# Shaping a nanobody against a putative restriction endonuclease

The target, from a Planctomycetota protein with a putative restriction endonuclease domain: MSTAEVLTPLPKLVRDAFEDRDHYEIVDGANVELSPMSVDSQVLASRLLRHVSNFGVAHDLGEAYAEVLFKLPLKKDRNRRPDVAFVSYARWPKYQLMPDTNAWDVLPDLCVEVVSPNDTGDEIETKVDEYLQAGATLVWVVYPRQERFYVYESASRVRRLTRADTLDGGPVLPGFALALSELFLQPPPPPAGAPVQP

The starting nanobody: QVQLQESGGGLVQAGGSLRLSCAGSGRTVSIFRVAWFRQAPGKEREFVSSINLFVDVTVYRDSVKGRFTIARDNAANAVYLQMNSLKPEDTAVYYCAASDGRRPRTYWGQGTQVTVSS

In silico complex, binder last:
Amino acid sequence: MSTAEVLTPLPKLVRDAFEDRDHYEIVDGANVELSPMSVDSQVLASRLLRHVSNFGVAHDLGEAYAEVLFKLPLKKDRNRRPDVAFVSYARWPKYQLMPDTNAWDVLPDLCVEVVSPNDTGDEIETKVDEYLQAGATLVWVVYPRQERFYVYESASRVRRLTRADTLDGGPVLPGFALALSELFLQPPPPPAGAPVQP
Amino acid sequence: QVQLQESGGGLVQAGGSLRLSCAGSGRTVSIFRVAWFRQAPGKEREFVSSINLFVDVTVYRDSVKGRFTIARDNAANAVYLQMNSLKPEDTAVYYCAASDGRRPRTYWGQGTQVTVSS
């Protein structure tokens, strides 16, 4: 059992030295170390990234990103790293690179969390609330092993989908459709001698 | 640290072709996008094309769409820009840029000159 560590806020120079550390979020000014994703969560996140990014670019809507650190416009100092994020060209211009900063100061239109065994329900609910408070239009929470897909359209409007359902993209990806039976395909076999789950 | 090296620039007549290469070294595992930018004398640096390395999705500036092709060569740890049907207005220094998604940061190469004569 592990939870993300809460670190004391660091001086700017010391935080800049941590730029090469690539699996942290910022919670109230402190670096919080994230657990590695399980293999089945990684496979599912990669499938979502491909479907969302292909559709977004093909329809000139925006681009998807894997595990990019975003600075959320919240009262607290909060940087989050959704497993998949979609940033529309309305929120960040099509030809413009992300800024050369520790965290990208833009709010994704869609934030996706792919739940792994090390995640707690409290952590997931906190992240969903933060994304919606910050102004995300859509939040997806996916449970690969339970084959459940939750679509948060607001704090009070949540749809629960299963393998039998088709996922739509709401107002973020108009016309997007993904049969969840295609998303929840069996993960590849684990590498020899390596455990798959934490 | 990521280090980028452009190559393949030069002088070419209008209608001709060039292939630019952007070779990367160092800690490239978290690089998710490579883009080409260009800067003509007295002008701002402008986007040309990009490729997302995780899903191979490409984006092109409208003025080069259909003439330029961006692709990756995993064996060489490089990204290429194939430039066909070159025009004098394509004359510029071409830069590659690599974006790190884990910590938003862009690394730039030194640039390679492309000159298209009429």

Numbering runs sequentially along each chain, with no antibody scheme. The nanobody's CDR2 lies against a target helix bearing L49, R50, S53 and V57, while its framework covers target Y95 and L97. CDR1 meets target Y65 and M98, and CDR3 reaches the target loop from D100 to W104. All structures and binding outcomes here are computed, not measured.

## 1. V57A

Binder V57 rests against target S53, N54 and V57. What happens if it shrinks to alanine?

Predicted binding is far weaker, and no reliable pose emerges. Valine's extra methyl groups probably help seat CDR2 on the helix.

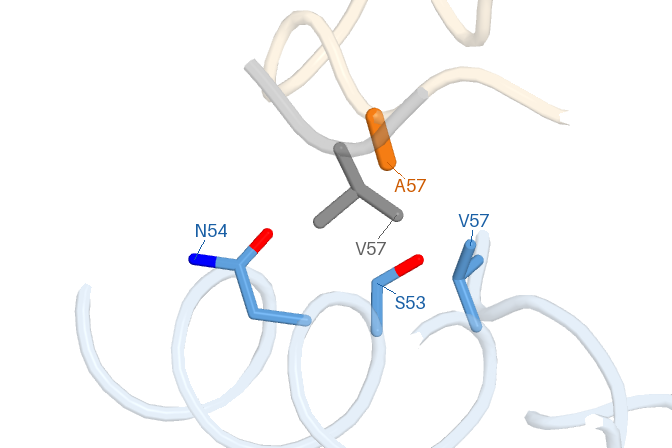
V57A beside target S53, N54 and V57, with the old side chain gray, the new orange and target residues blue. These views use one predicted model apiece and draw its polar contacts as dashes; a bond that most other predictions lack is treated as absent in the text.

## 2. A35G

Binder A35 only grazes target L97. What does removing its methyl group do?

Predicted affinity falls sharply, leaving no dependable pose. So slight a contact hardly explains this; glycine may loosen the nanobody's fold.

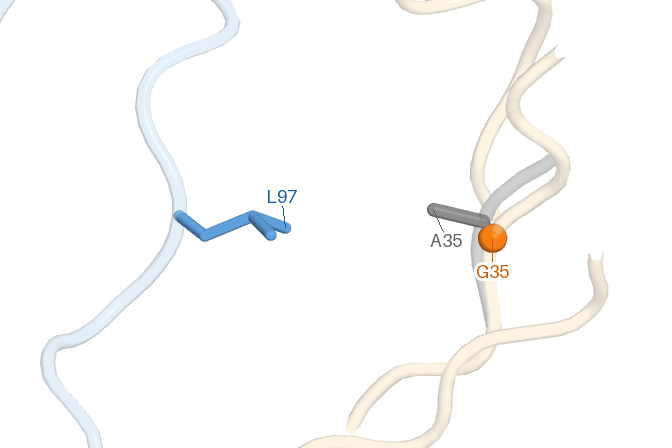
A35G beside target L97.

## 3. R102K+P104K+T106W

Binder R102 pairs with target E67, P104 nestles against target M98 and N102 to W104, and T106 touches target L97. How do two lysines and a tryptophan fare?

They are expected to reduce affinity greatly. With three swaps and no trustworthy pose, the cause stays open.

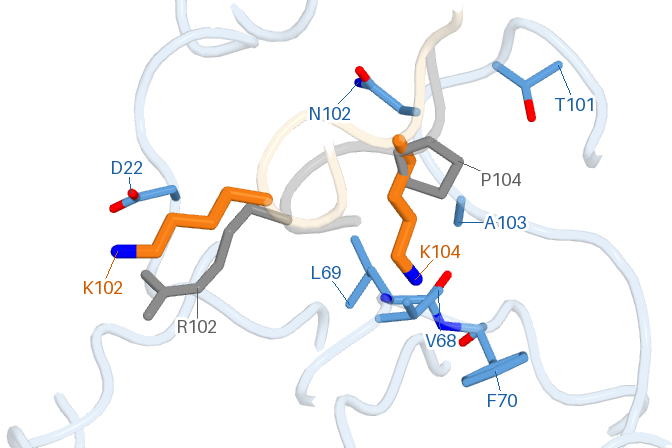
P104K and R102K overlaid on the earlier pose, near target D22, V68 and N102.

## 4. G101V

Binder G101 skims target E67, V68, L69 and R81. What if it gains a side chain?

Predicted binding is stronger, making this mutant the running best. Valine contacts target F18, E67 and V68, with a backbone hydrogen bond to target R81, and likely fills a partly hydrophobic gap. The pose shifts, bringing binder S30 onto target A17 and binder F54 onto target V14, while binder R33 loses its hydrogen bond to target Y65.

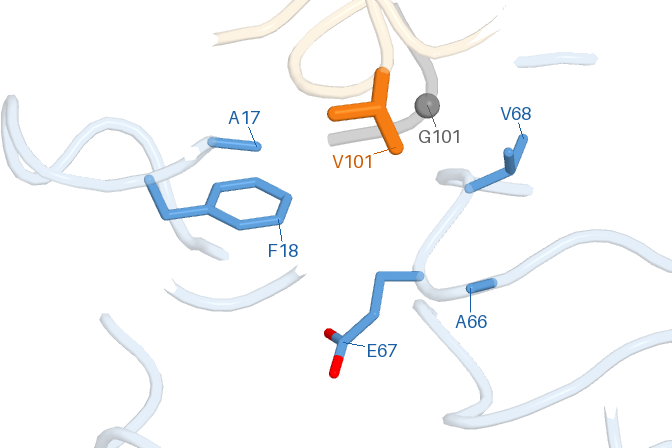
G101V among target F18, E67 and V68.

## 5. V29S

Binder V29 now leans on target D16 and makes a backbone hydrogen bond to target K12. How does polar serine compare?

Predicted affinity falls. Serine holds no lasting contact, and although binder T106 gains a hydrogen bond to target D100, contacts with target A17, F18 and R81 are lost. Valine may steady CDR1 and its neighbours.

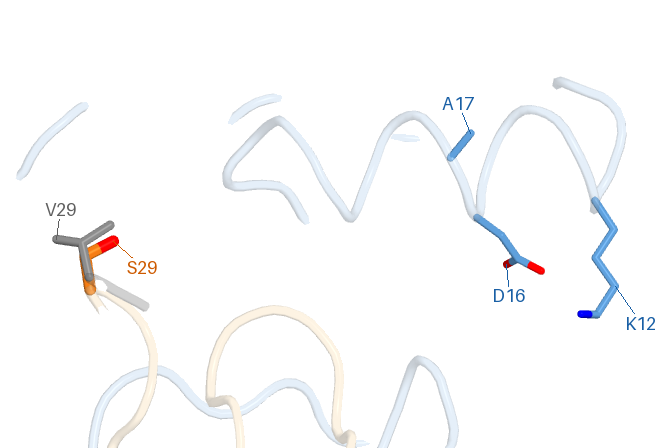
V29S near target K12, D16 and A17.

## 6. R27N+R103Y+P104L

Binder R27 forms a salt bridge with target D20, R103 brushes target Y24, T101 and N102, and P104 lies along target M98 and T101 to W104. What follows from replacing all three?

Predicted affinity rises, and these swaps join G101V in the running best. N27 only grazes target E19, Y103 hydrogen-bonds to target D22, and L104 sits against target V68, A103 and W104. Leucine's reach into this hydrophobic patch plausibly helps, but no swap can be credited alone.

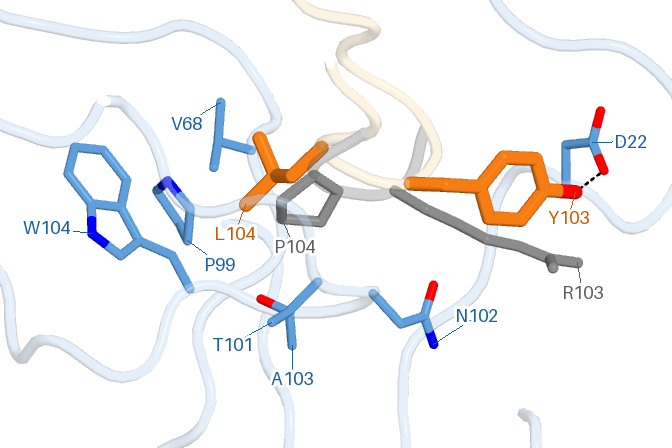
P104L and R103Y with target D22, V68, A103 and W104.

## 7. N27Y+V101F+Y103H

Binder N27 skims target E19, V101 touches target F18 and V68, and Y103 bonds to target D22. What do three new rings do?

This mutant is predicted to diminish binding greatly. Y27 finds no stable partner, F101 rests on target E67 instead, and H103 lacks tyrosine's hydrogen bond. Phenylalanine may be too bulky for valine's niche, though the lost bond could also matter.

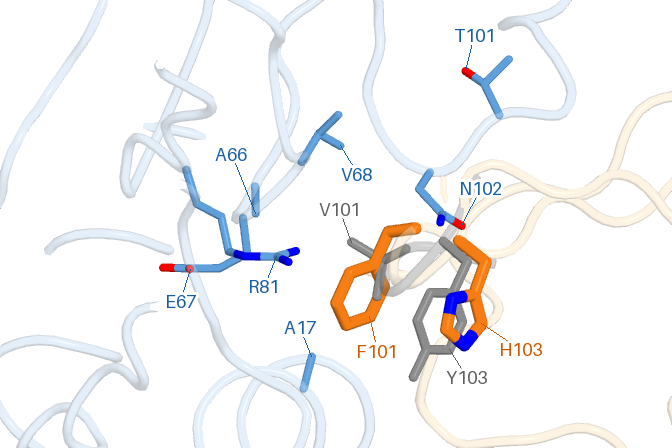
V101F and Y103H near target E67, V68, T101 and N102.

## 8. V29S+S30G+L104P

Binder V29 and S30 touch target D16 and A17, while L104 occupies the hydrophobic patch. What if the first two shrink and proline returns?

Predicted binding is much weaker. S29 merely brushes target A17, G30 has no lasting contact, and P104 meets target T101 to A103 but misses V68 and W104. Both loops seem to lose grip.

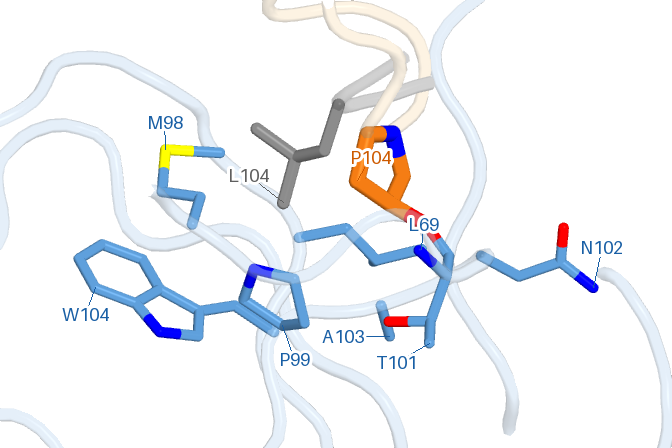
L104P beside target T101, N102 and A103.

## 9. V29S+V55S+L104P

Binder V55 lies against target L49 and R50, V29 against target D16, and L104 in the patch. Where do two serines and a proline lead?

Predicted affinity drops steeply, with no credible pose. Losing nonpolar surface in all three CDRs is a plausible cause.

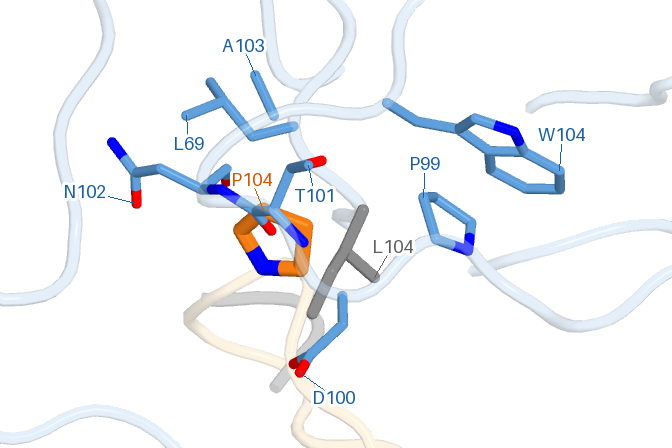
L104P overlaid on the earlier pose, near target T101, A103 and W104.

## 10. S30G+L104F+T106I

Binder S30 touches target A17, L104 fills the patch, and T106 makes a backbone hydrogen bond to target D100. How does a less polar trio perform?

It is expected to reduce affinity severely, and the pose is uncertain. Phenylalanine might crowd the patch, but its effect is not isolated.

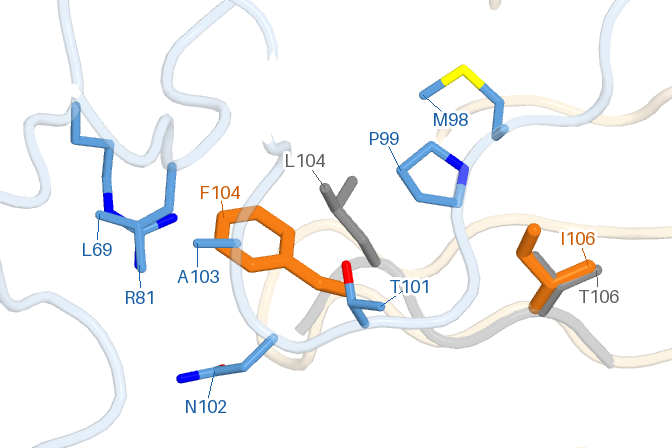
L104F and T106I overlaid on the earlier pose, near target L69, M98 and A103.

## 11. L104Q

Binder L104 contacts target V68, A103 and W104. What about glutamine, similar in size but polar?

Predicted binding is far weaker, without a reliable pose. An amide probably gives up water here and finds too few hydrogen bonds in return.

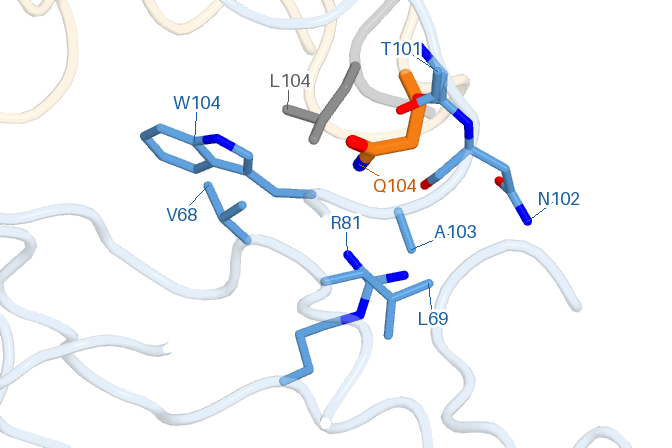
L104Q overlaid on the earlier pose, near target V68, A103 and W104.

## 12. V55W

Binder V55 sits on target L49 and R50. What does a much larger hydrophobic residue bring?

Tryptophan is predicted to diminish binding sharply. No convincing pose forms, perhaps because the indole ring has no room beside the helix.

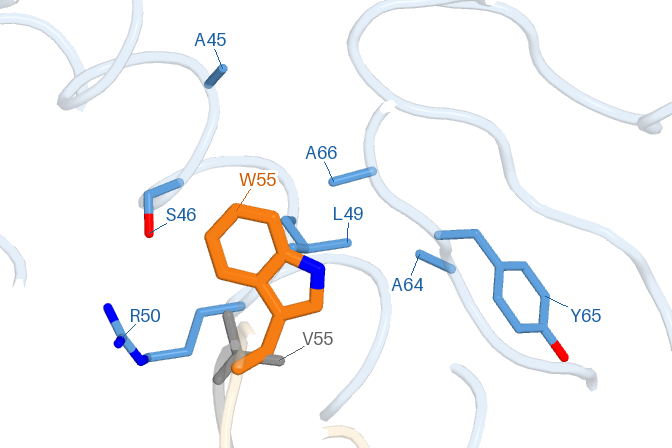
V55W overlaid on the earlier pose, near target L49, R50 and Y65.

## 13. V29I+V101M+L104P

Binder V29 meets target D16, V101 meets target F18 and V68, and L104 holds the patch. What if all three change but stay nonpolar?

Predicted affinity falls a long way. The pose shifts: I29 still touches target D16, but M101 moves to target E67 and P104 to target T101 and N102. Leaving the hydrophobic surface around target V68 is the likely cost.

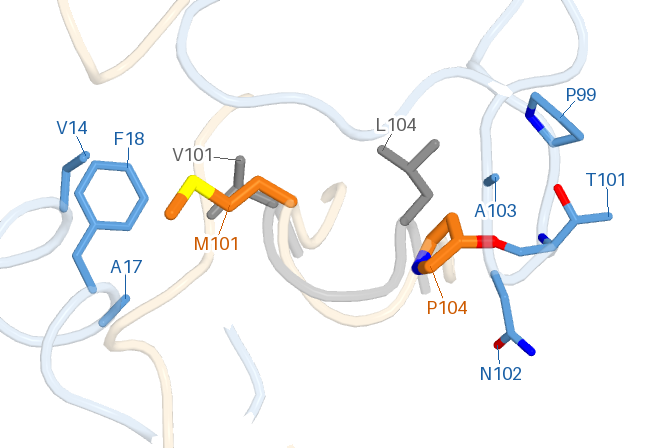
L104P and V101M near target F18, T101 and N102.

## 14. N52S+Y103G+T106H

Binder N52 grazes target A64, while Y103 and T106 hydrogen-bond to target D22 and D100, respectively. What comes of swapping them together?

Predicted binding is much weaker, and no pose can be trusted. Glycine removes tyrosine's bonding group and may slacken CDR3, though the other swaps could contribute.

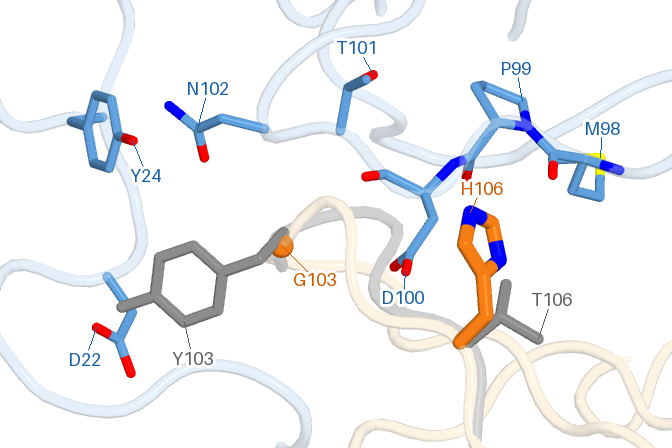
T106H and Y103G overlaid on the earlier pose, near target D22, Y24 and D100.

## 15. V29I+S30G+R105F

Binder V29 and S30 rest on target D16 and A17, and R105 skims target D100 and T101. How does the interface respond?

The mutant is expected to reduce affinity greatly. With no dependable pose, there are no new contacts to explain why.

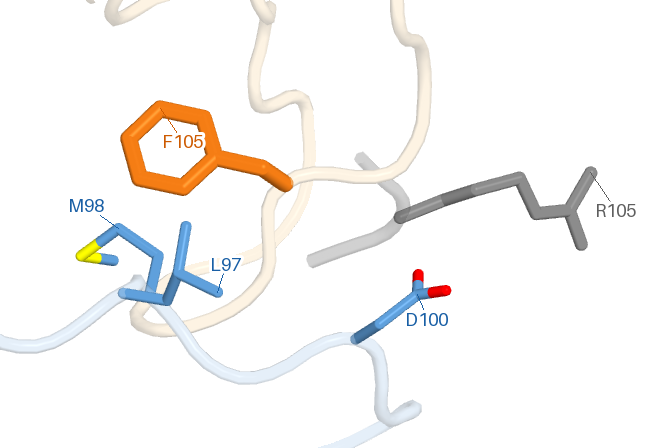
R105F overlaid on the earlier pose, near target L97, M98 and D100.

## 16. L104I

Binder L104 nestles against target V68, A103 and W104. Does moving its branch point matter?

Predicted affinity falls sharply. Isoleucine keeps target V68 and gains target M98, P99 and a backbone bond to T101, but loses A103 and W104. Contacts with target K12, A17 and F18 are lost elsewhere, suggesting that branching nearer the backbone changes how the nanobody sits.

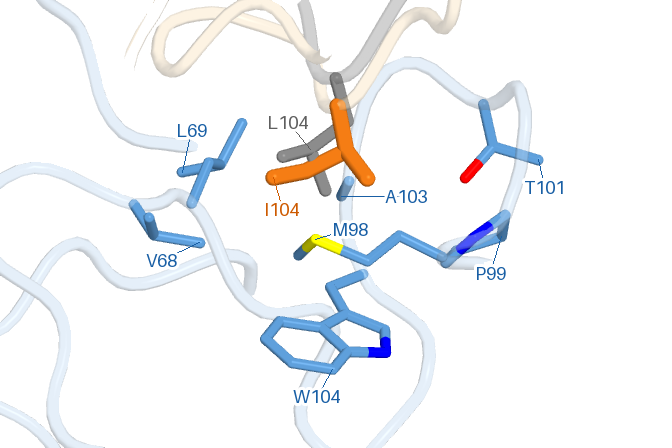
L104I among target V68, M98, P99 and W104.

## What this target wants

The best design, carrying R27N+G101V+R103Y+P104L, has far stronger predicted binding than the start: QVQLQESGGGLVQAGGSLRLSCAGSGNTVSIFRVAWFRQAPGKEREFVSSINLFVDVTVYRDSVKGRFTIARDNAANAVYLQMNSLKPEDTAVYYCAASDVRYLRTYWGQGTQVTVSS

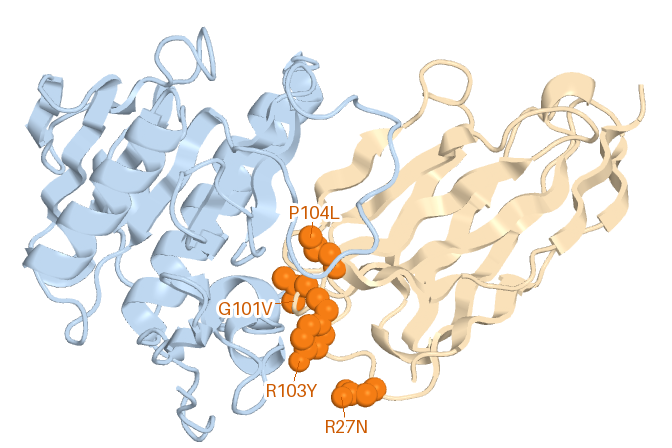
The final complex, with the target pale blue, the binder pale orange and changed side chains as orange spheres.

The predictions favor closely fitted hydrophobic side chains in CDR3: valine at 101 against target F18 and V68, and leucine at 104 against target V68, A103 and W104. Between them, binder R102 and Y103 offer target D22 a salt bridge and a hydrogen bond.

They also favor binder valines at 29, beside target D16, and at 55 and 57 on the helix. Binder aromatics F32, F37, F47, F54 and W108 cover further surface, though none is varied here.

The swaps to avoid, by these predictions, are polar residues at binder 29 or 104, isoleucine at 104, great bulk at 55, and trimming at 35 or 57. Shape appears to matter as much as hydrophobicity.